Scientist: The target is a bacterial MqsA-type zinc finger domain-containing protein, and the site is mostly loop, with cysteines and glycines among charged side chains. How does an antibody grip a surface with so little hydrophobic bulk and so many polar groups to satisfy?

The target sequence is: MKYIDEKCAVCGGQMIEKKVEKLLRGGKNMASVNVTAEVCLHCGERFYSPQIIERFEEIELELEREKTQNFQMVGHAFQIAF

The starting Fv, with heavy chain (HC) and light chain (LC) each numbered sequentially, is: VH: QVQLVQSGAEVKKPGSSVKVSCKASGYTFTSYAIHWVRQAPGQGLEWMGWIIIRRGSSQYNEKFKGRVTITADKSTSTAYMELSSLRSEDTAVYYCARMAGVLDYWGQGTTVTVSS VL: DIQMTQSPSSLSASVGDRVTITCKASQNVYSVLAWYQQKPGKAPKSLISSASNLESGVPSRFSGSGSGTDFTLTISSLQPEDFATYFCQQQWFDSLTFGQGTKVEIK

Co-folded model of the target and the binder:
């Protein structure tokens, strides 16, 4: 684990740097990305760099506009009736 | 000793802006987020937002929708909260506080009065 | 969207009484909840972190309990200096909501 000396902005807990899976949605499409985040060990809050947030926004637009030709398909999603 | 010292009281007109300072001492400023909390006369505490000093990243209560800006100056160990387009209901005491498991150290408060 | 509701809104008690204040969250906040004390004209003072952890310098007559949605602050033997308003704050969601406060008055 890579501990970070800065405390969580939400709860003041101990922070670590790790790779996390982020699910992004745009229109009817979804994508999974693996990114480095700072994660609170106490409350689980995730903090991303401004550059990563900007990239998320770009991907969300690509998903909404169905510009997914270069994305790797990895599986299926299902809608379940309750 | 950890200390947060805020700027003095302000009287403002509706539609103007106020910028409150919060000078930190007695700890490593970049290791803790600073929160801003306000309290209208006779009312409870209202969370306004925070800043991660190291990143310069801020998060705001949506209630203030683009009217609040929280910044910091690492070289002076000072955080700032600016509230724009002031209304009479923004009359309150404004506090800064350090997040370390809880808001463990608070500034003395800054009274902002908004009147015509 | 998370609401924090304290009960009672105010109470009167005598020195030496056991005082219990409750805080209810509209959603699960696990144990990520703090308690503060505020005396008239003063900044709030932290009492309890993580639902039950007593902050440094806080008298042992203060204790916190609970998890999920239901939390309790207890003063085992009320002292004259405990006249104040008490606030809970959830710290699980990124909107760090305070309860409306409980005013404790000495009879």
């Amino acid at each position: 684990m890579k501990y970070i000396d800065e405390k969580c902005a939400v709860c003041g807990g101990q922070m670590i740097e790790k790779k996390v899976e982020k699910l992004l949605r745009g229109g009817k499409n979804m994508a999974s990305v693996n990114v480095t985040a700072e994660v609170c060990l106490h409350c689980g809050e995730r903090f991303y760099s401004p550059q990563i947030i900007e990239r998320f926004e770009e991907i969300e637009l690509e998903l909404e506009r169905e510009k997914t030709q270069n994305f790797q398909m990895v599986g299926h999603a299902f809608q379940i009736a309750f | 000793q950890v200390q947060l010292v805020q700027s003095g009281a302000e009287v403002k007109k509706p539609g103007s802006s106020v910028k409150v300072s919060c000078k930190a001492s007695g700890y490593t400023f970049t290791s803790y987020a600073i929160h801003w909390v306000r309290q209208a006369p006779g009312q409870g505490l209202e969370w306004m937002g925070w800043i991660i000093i190291r990143r310069g990243s801020s998060q705001y209560n949506e209630k203030f929708k683009g009217r609040v800006t929280i910044t910091a100056d690492k070289s002076t160990s000072t955080a700032y909260m600016e509230l724009s387009s002031l209304r009479s209901e923004d009359t309150a005491v404004y506090y800064c506080a350090r997040m370390a498991g809880v808001l463990d150290y608070w500034g003395q408060g800054t009274t902002v009065t908004v009147s015509s | 969207d998370i609401q924090m509701t304290q009960s009672p809104s105010s109470l009167s008690a005598s020195v030496g009484d056991r005082v219990t204040i409750t805080c209810k969250a509209s959603q699960n906040v696990y144990s990520v909840l703090a308690w503060y004390q505020q005396k008239p004209g003063k900044a709030p003072k932290s009492l309890i972190s993580s639902a039950s952890n007593l902050e440094s310098g806080v008298p042992s007559r203060f204790s916190g309990s609970g998890s999920g949605t239901d939390f309790t602050l207890t003063i085992s033997s009320l002292q004259p200096e405990d006249f104040a308003t008490y606030f809970c704050q959830q710290q699980w969601f990124d909107s760090l909501t305070f309860g409306q406060g409980t005013k404790v008055e000495i009879k």

Colleague: Every structure and outcome here is computed, with binding judged by a predicted score for the interface rather than by measurement. The starting design has no reliable pose, so its residues have no known contacts.

Scientist: What happens with glycine in place of HC Ala33 and asparagine in place of LC Phe93?

Colleague: Predicted affinity is lower. Both mutations remove hydrophobic surface, but the variant has no dependable pose to show whether that matters.

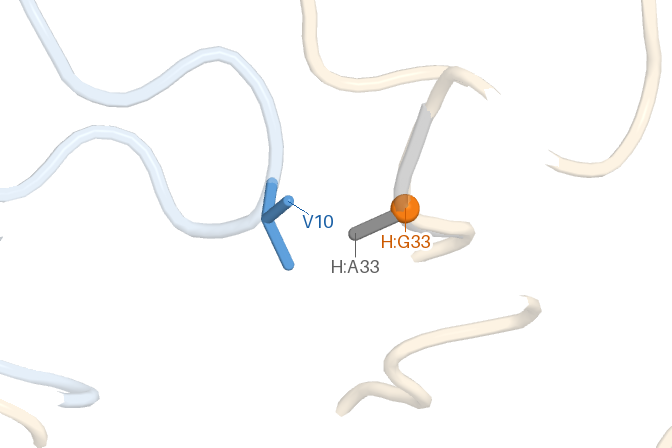
Glycine in place of HC Ala33, overlaid with target Val10; close-ups show old side chains gray, new ones orange and target residues blue. Here and below, any dashes link polar atoms that lie close in one sampled model; the text follows the consensus of the predictions, so the two can differ.

Scientist: And glutamine in place of HC Gly101, with histidine in place of LC Ser50?

Colleague: That variant is inferior to the start by the score. Its position is uncertain too, so the cause is unclear.

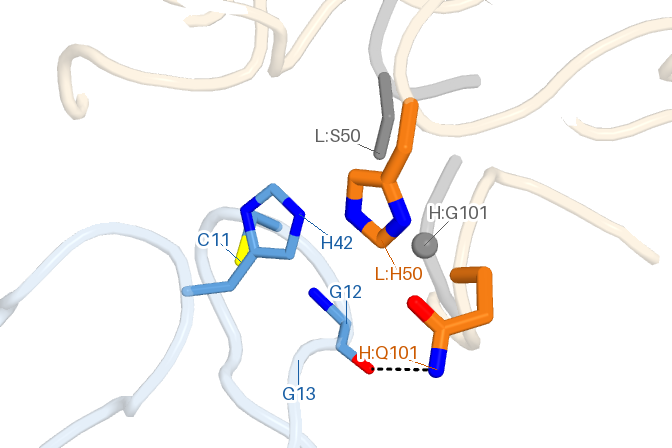
Glutamine in place of HC Gly101 and histidine in place of LC Ser50, with target Cys11, Gly12, Gly13 and His42.

Scientist: What about valine in place of HC Ile53 and asparagine in place of LC Trp92?

Colleague: By the model, it is less likely to bind than the start. Both side chains shrink, and no clear interface emerges.

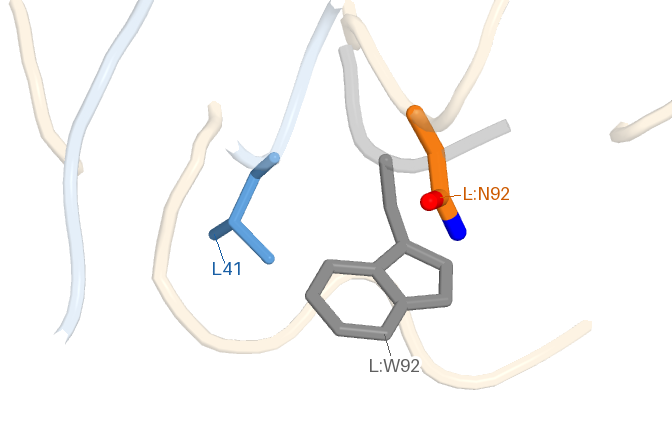
Asparagine in place of LC Trp92, overlaid with target Leu41.

Scientist: Suppose the only mutation is lysine in place of HC Arg54.

Colleague: Predicted affinity is lower than the start's. The positive charge remains, but there are no trustworthy contacts to explain the difference.

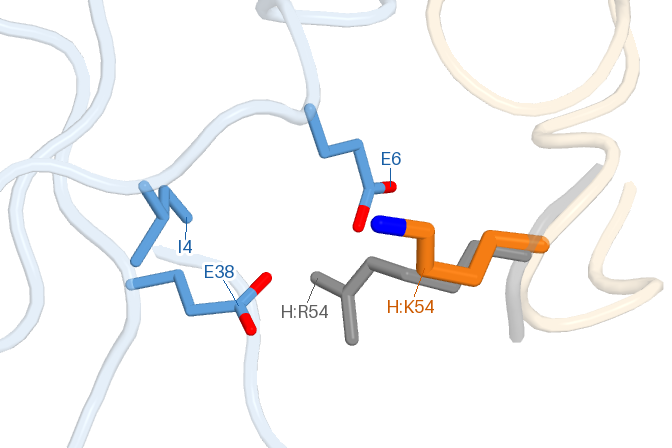
Lysine in place of HC Arg54, with target Ile4, Glu6 and Glu38.

Scientist: How about histidine in place of HC Ala33 and leucine in place of HC Arg55?

Colleague: The pair is inferior to the start by the score, and the antibody still finds no definite position.

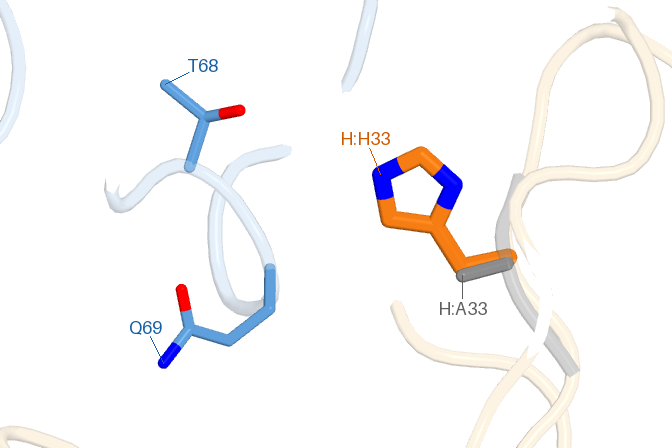
Histidine in place of HC Ala33, overlaid with target Thr68 and Gln69.

Scientist: And serine in place of HC Arg54, with leucine in place of HC Met99?

Colleague: This variant is less likely to bind, by the model, and again offers no contacts to interpret. The start remains the running best.

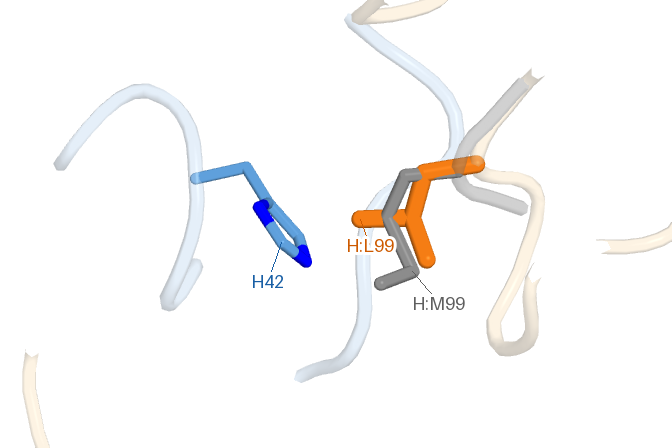
Leucine in place of HC Met99, overlaid with target His42.

Scientist: What comes of tyrosine in place of HC Arg55 and asparagine in place of HC Ala100?

Colleague: Predicted affinity is higher, and this becomes the running best, with a well-defined pose. HC Tyr55 hydrogen-bonds to target Glu38 and lies against Tyr48, Ser49 and Pro50, while HC Asn100 only grazes target Lys7 and Gly12. A ring with a hydroxyl plausibly suits that mixed patch, though the two mutations share the credit.

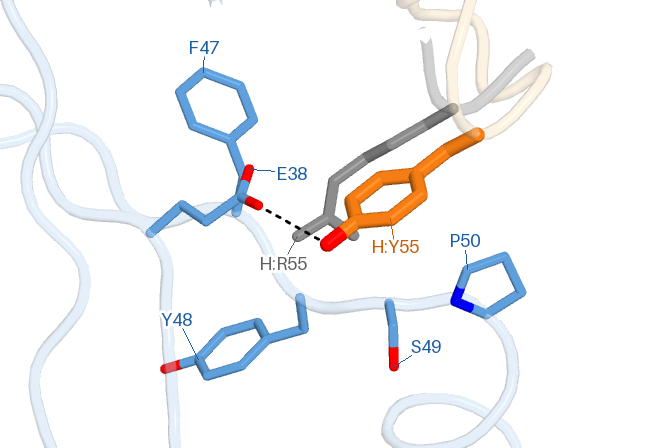
Tyrosine in place of HC Arg55, with target Glu38, Phe47, Tyr48, Ser49 and Pro50.

Scientist: From there, take glutamate in place of HC Tyr32 and tyrosine in place of HC Met99. What do the old residues touch?

Colleague: HC Tyr32 rests on target Lys7, and HC Met99 on target Val10, Cys11 and Gly12. With both mutations, predicted affinity is far lower and the pose becomes unreliable. Glutamate may not make up for the ring's packing, or tyrosine may crowd the cysteine loop.

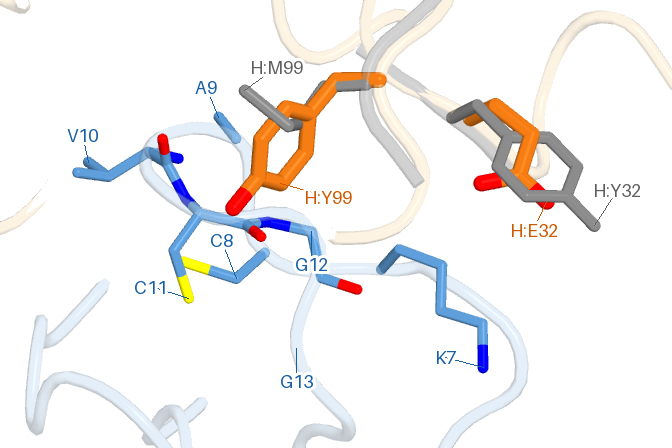
Glutamate in place of HC Tyr32 and tyrosine in place of HC Met99, overlaid with target Lys7 through Gly13.

Scientist: What about histidine in place of HC Arg54 and asparagine in place of LC Ser50?

Colleague: The arginine forms salt bridges with target Glu6 and Glu38, and the serine hydrogen-bonds to target His42. The variant is inferior by the score, with no secure pose. Histidine is shorter and mostly neutral, so it probably cannot keep those bridges, but either mutation could be responsible.

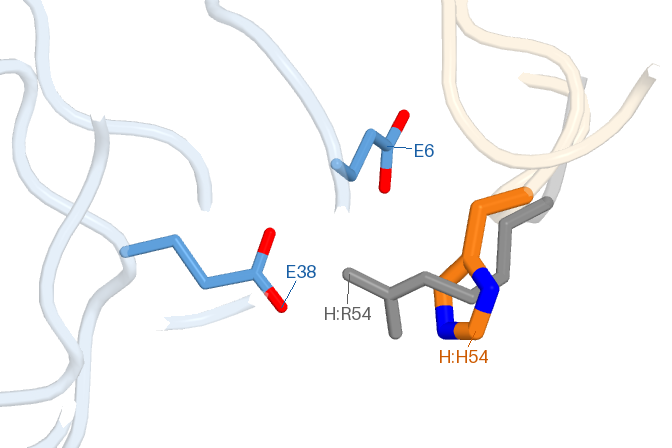
Histidine in place of HC Arg54, overlaid with target Glu6 and Glu38.

Scientist: And phenylalanine in place of LC Asp94?

Colleague: That aspartate sits near the like charge of target Glu45. The model makes the variant less likely to bind, and its placement is uncertain. Removing the repulsion is not enough here, perhaps because a large hydrophobic ring fits poorly.

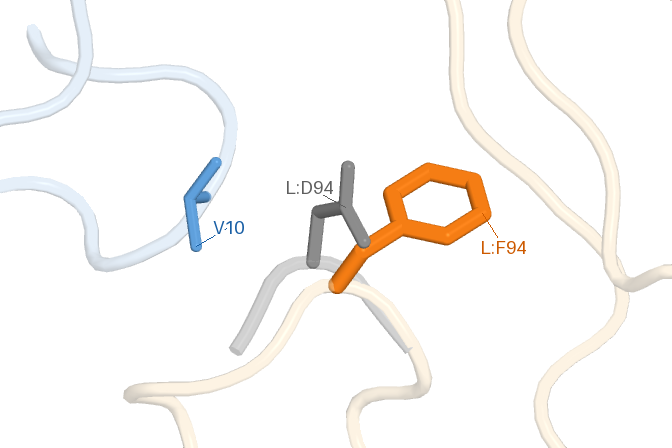
Phenylalanine in place of LC Asp94, with target Val10.

Scientist: What does asparagine in place of HC Arg54, the partner of target Glu6 and Glu38, do alone?

Colleague: Predicted affinity is lower, and the pose is no longer dependable. Since lysine also falls short, albeit in the starting design, arginine's reach and forked head may matter along with its charge.

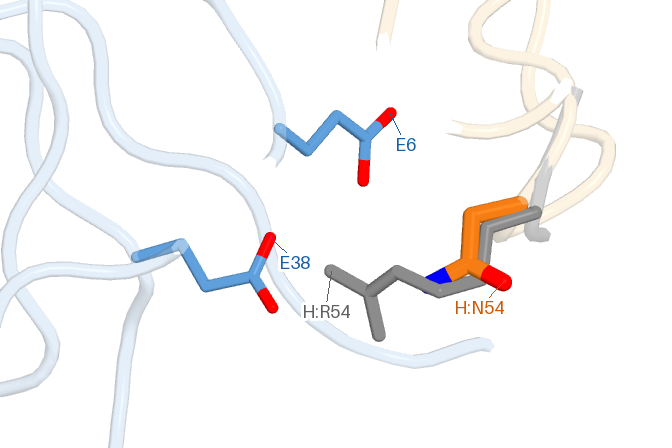
Asparagine in place of HC Arg54, overlaid with target Glu6 and Glu38.

Scientist: Consider valine in place of HC Met99 and asparagine in place of LC Asp94.

Colleague: The methionine covers target Val10, Cys11 and Gly12, and the aspartate lies near target Glu45. This variant is superior by the score and becomes the running best. HC Val99 fits against target Ala9, Cys11 and Gly12, while LC Asn94 brushes target Val10. Compact valine may suit the loop, and asparagine may relieve repulsion without adding bulk, but their effects cannot be separated.

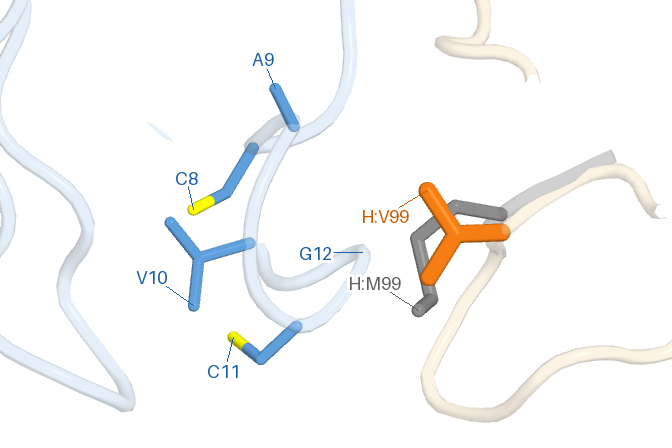
Valine in place of HC Met99, with target Cys8 through Gly12.

Scientist: What about methionine in place of HC Tyr55 and tyrosine in place of HC Asn100?

Colleague: HC Tyr55 bonds to target Glu38 and covers Tyr48 through Pro50; HC Asn100 lightly touches target Lys7, Cys11 and Gly12. By the model, the variant is far less likely to bind, and it has no clear pose. Methionine cannot donate that hydrogen bond, and the new ring may lack room.

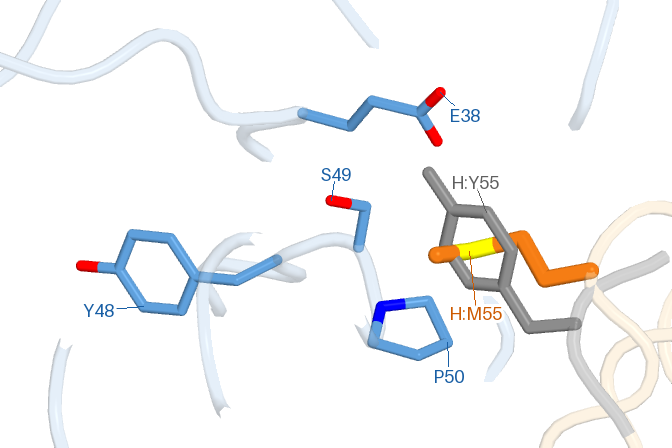
Methionine in place of HC Tyr55, with target Glu38, Tyr48, Ser49 and Pro50.

Scientist: And just leucine in place of HC Asn100, given those light contacts?

Colleague: Predicted affinity is much lower, with no reliable pose. Such slight contacts do not explain the drop. Asparagine may help shape the HC loop, or this spot may disfavor larger, greasier side chains.

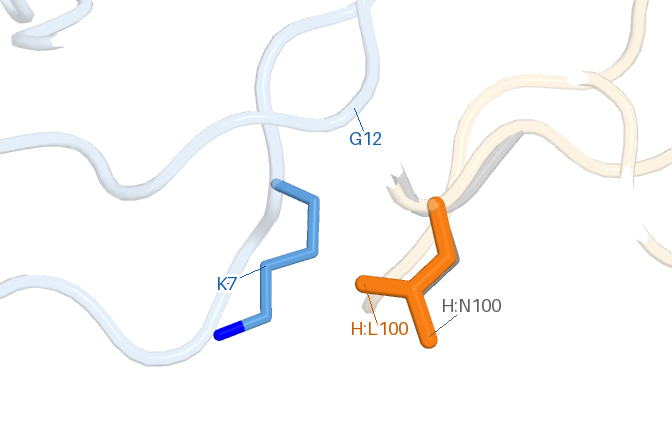
Leucine in place of HC Asn100, with target Lys7 and Gly12.

Scientist: How does glutamate in place of HC Tyr32 fare with phenylalanine in place of LC Leu96?

Colleague: The tyrosine leans on target Lys7 and the leucine on target Val10. The variant is far inferior by the score and cannot be placed with confidence. Both variants with HC Glu32 fare badly, casting suspicion on it, though it never appears alone.

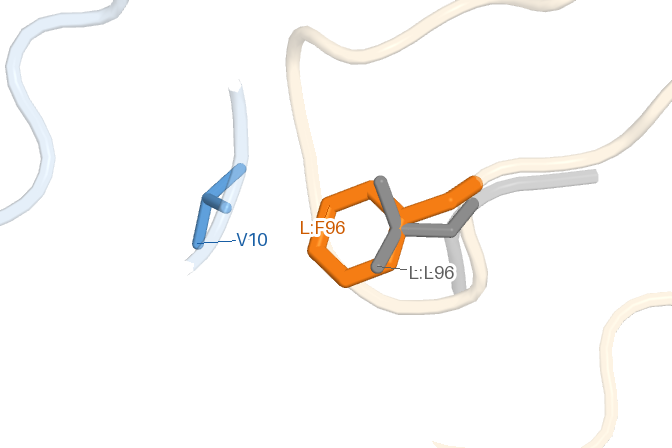
Phenylalanine in place of LC Leu96, with target Val10.

Scientist: What of isoleucine in place of HC Ala33 and threonine in place of LC Val32?

Colleague: The alanine meets target Ala9, and the valine target His42. This pair is much less likely to bind, by the model, and the pose is lost. Isoleucine may overfill a close fit, or threonine may weaken a nonpolar contact.

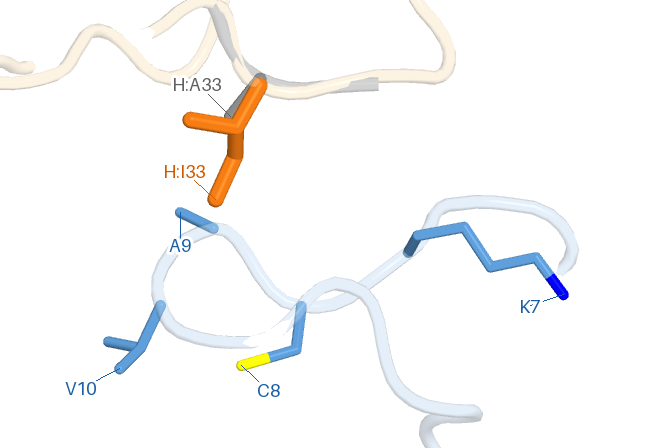
Isoleucine in place of HC Ala33, overlaid with target Lys7 through Val10.

Scientist: And tyrosine in place of HC Ser31?

Colleague: The serine's backbone hydrogen-bonds to that of target Lys7. Predicted affinity is higher, making this the running best. HC Tyr31 keeps that bond, adds one to target Asp5, and packs against Asp5 and Glu6. Meanwhile HC Arg54 loses its salt bridge to target Glu6, and HC Tyr55 trades packing on target Tyr48 for Glu38. The added contacts apparently outweigh the losses.

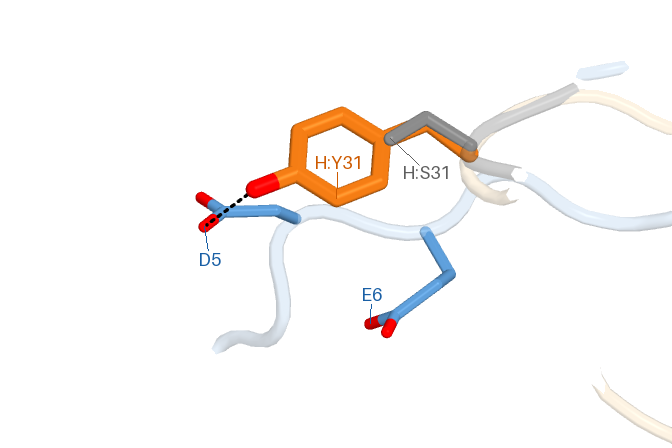
Tyrosine in place of HC Ser31, with target Asp5 and Glu6.

Scientist: What about glutamine in place of LC Glu55, methionine in place of LC Gln91 and histidine in place of LC Trp92?

Colleague: LC Glu55 has no steady contact, LC Gln91 rests on target Cys11, and LC Trp92 on target Cys43. The variant is superior by the score and becomes the running best. LC Met91 and His92 keep those partners, LC Gln55 still has none, and HC Tyr55 regains target Tyr48. Methionine may suit the cysteine better, but the contacts change too little to single out a cause.

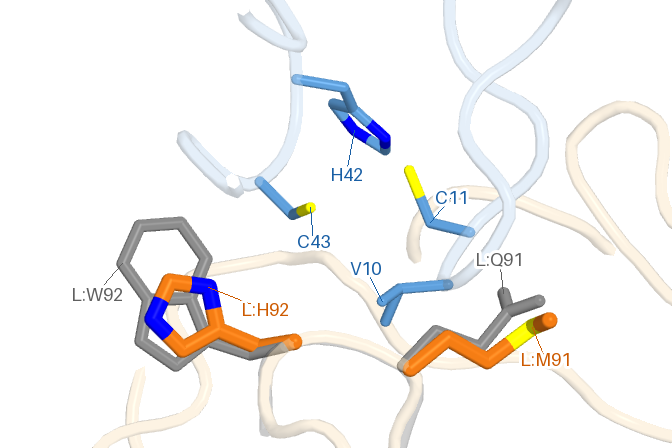
Methionine in place of LC Gln91 and histidine in place of LC Trp92, with target Val10, Cys11, His42 and Cys43.

Scientist: Which design is best overall?

Colleague: That one, with far higher predicted affinity than the start and a confidently modelled interface. It carries HC Tyr31, Tyr55, Val99 and Asn100, plus LC Gln55, Met91, His92 and Asn94.

Its sequence is: VH: QVQLVQSGAEVKKPGSSVKVSCKASGYTFTYYAIHWVRQAPGQGLEWMGWIIIRYGSSQYNEKFKGRVTITADKSTSTAYMELSSLRSEDTAVYYCARVNGVLDYWGQGTTVTVSS VL: DIQMTQSPSSLSASVGDRVTITCKASQNVYSVLAWYQQKPGKAPKSLISSASNLQSGVPSRFSGSGSGTDFTLTISSLQPEDFATYFCQQMHFNSLTFGQGTKVEIK

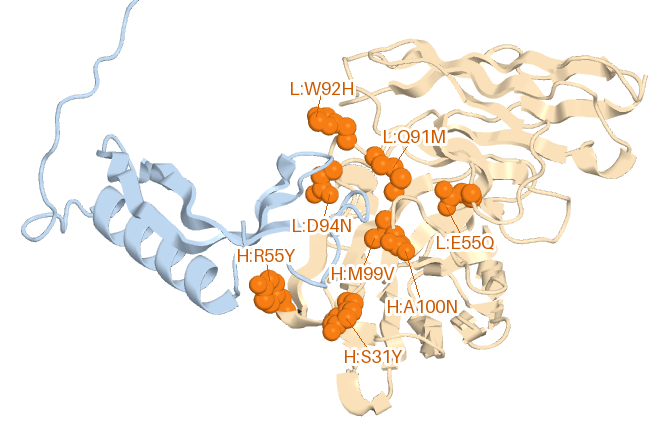
The whole final complex, with the target pale blue, the binder pale orange and side chains that differ from the start as orange spheres.

Scientist: So what does this target want from a binder?

Colleague: The predictions favor a close, largely nonpolar fit around target Ala9 through Gly12, from HC Ala33, Trp50, Ile52 and Val99 and LC Met91 and Leu96. HC His35 and Gly101 hydrogen-bond to that loop's backbone. For the acidic flank, they favor tyrosines at HC 31 and 55, which both pack and hydrogen-bond, and arginine at HC 54 pairing with target Glu38. HC Tyr32 covers target Lys7, LC Val32 and Ser50 meet target His42, and LC His92 meets target Cys43.

They also favor asparagine at HC 100 and LC 94, and argue against leucine at the first, phenylalanine at the second, and replacing HC Arg54. Glutamate at HC 32 and extra bulk at HC 33, HC 99 or LC 96 look risky too, though that evidence comes only from paired mutations.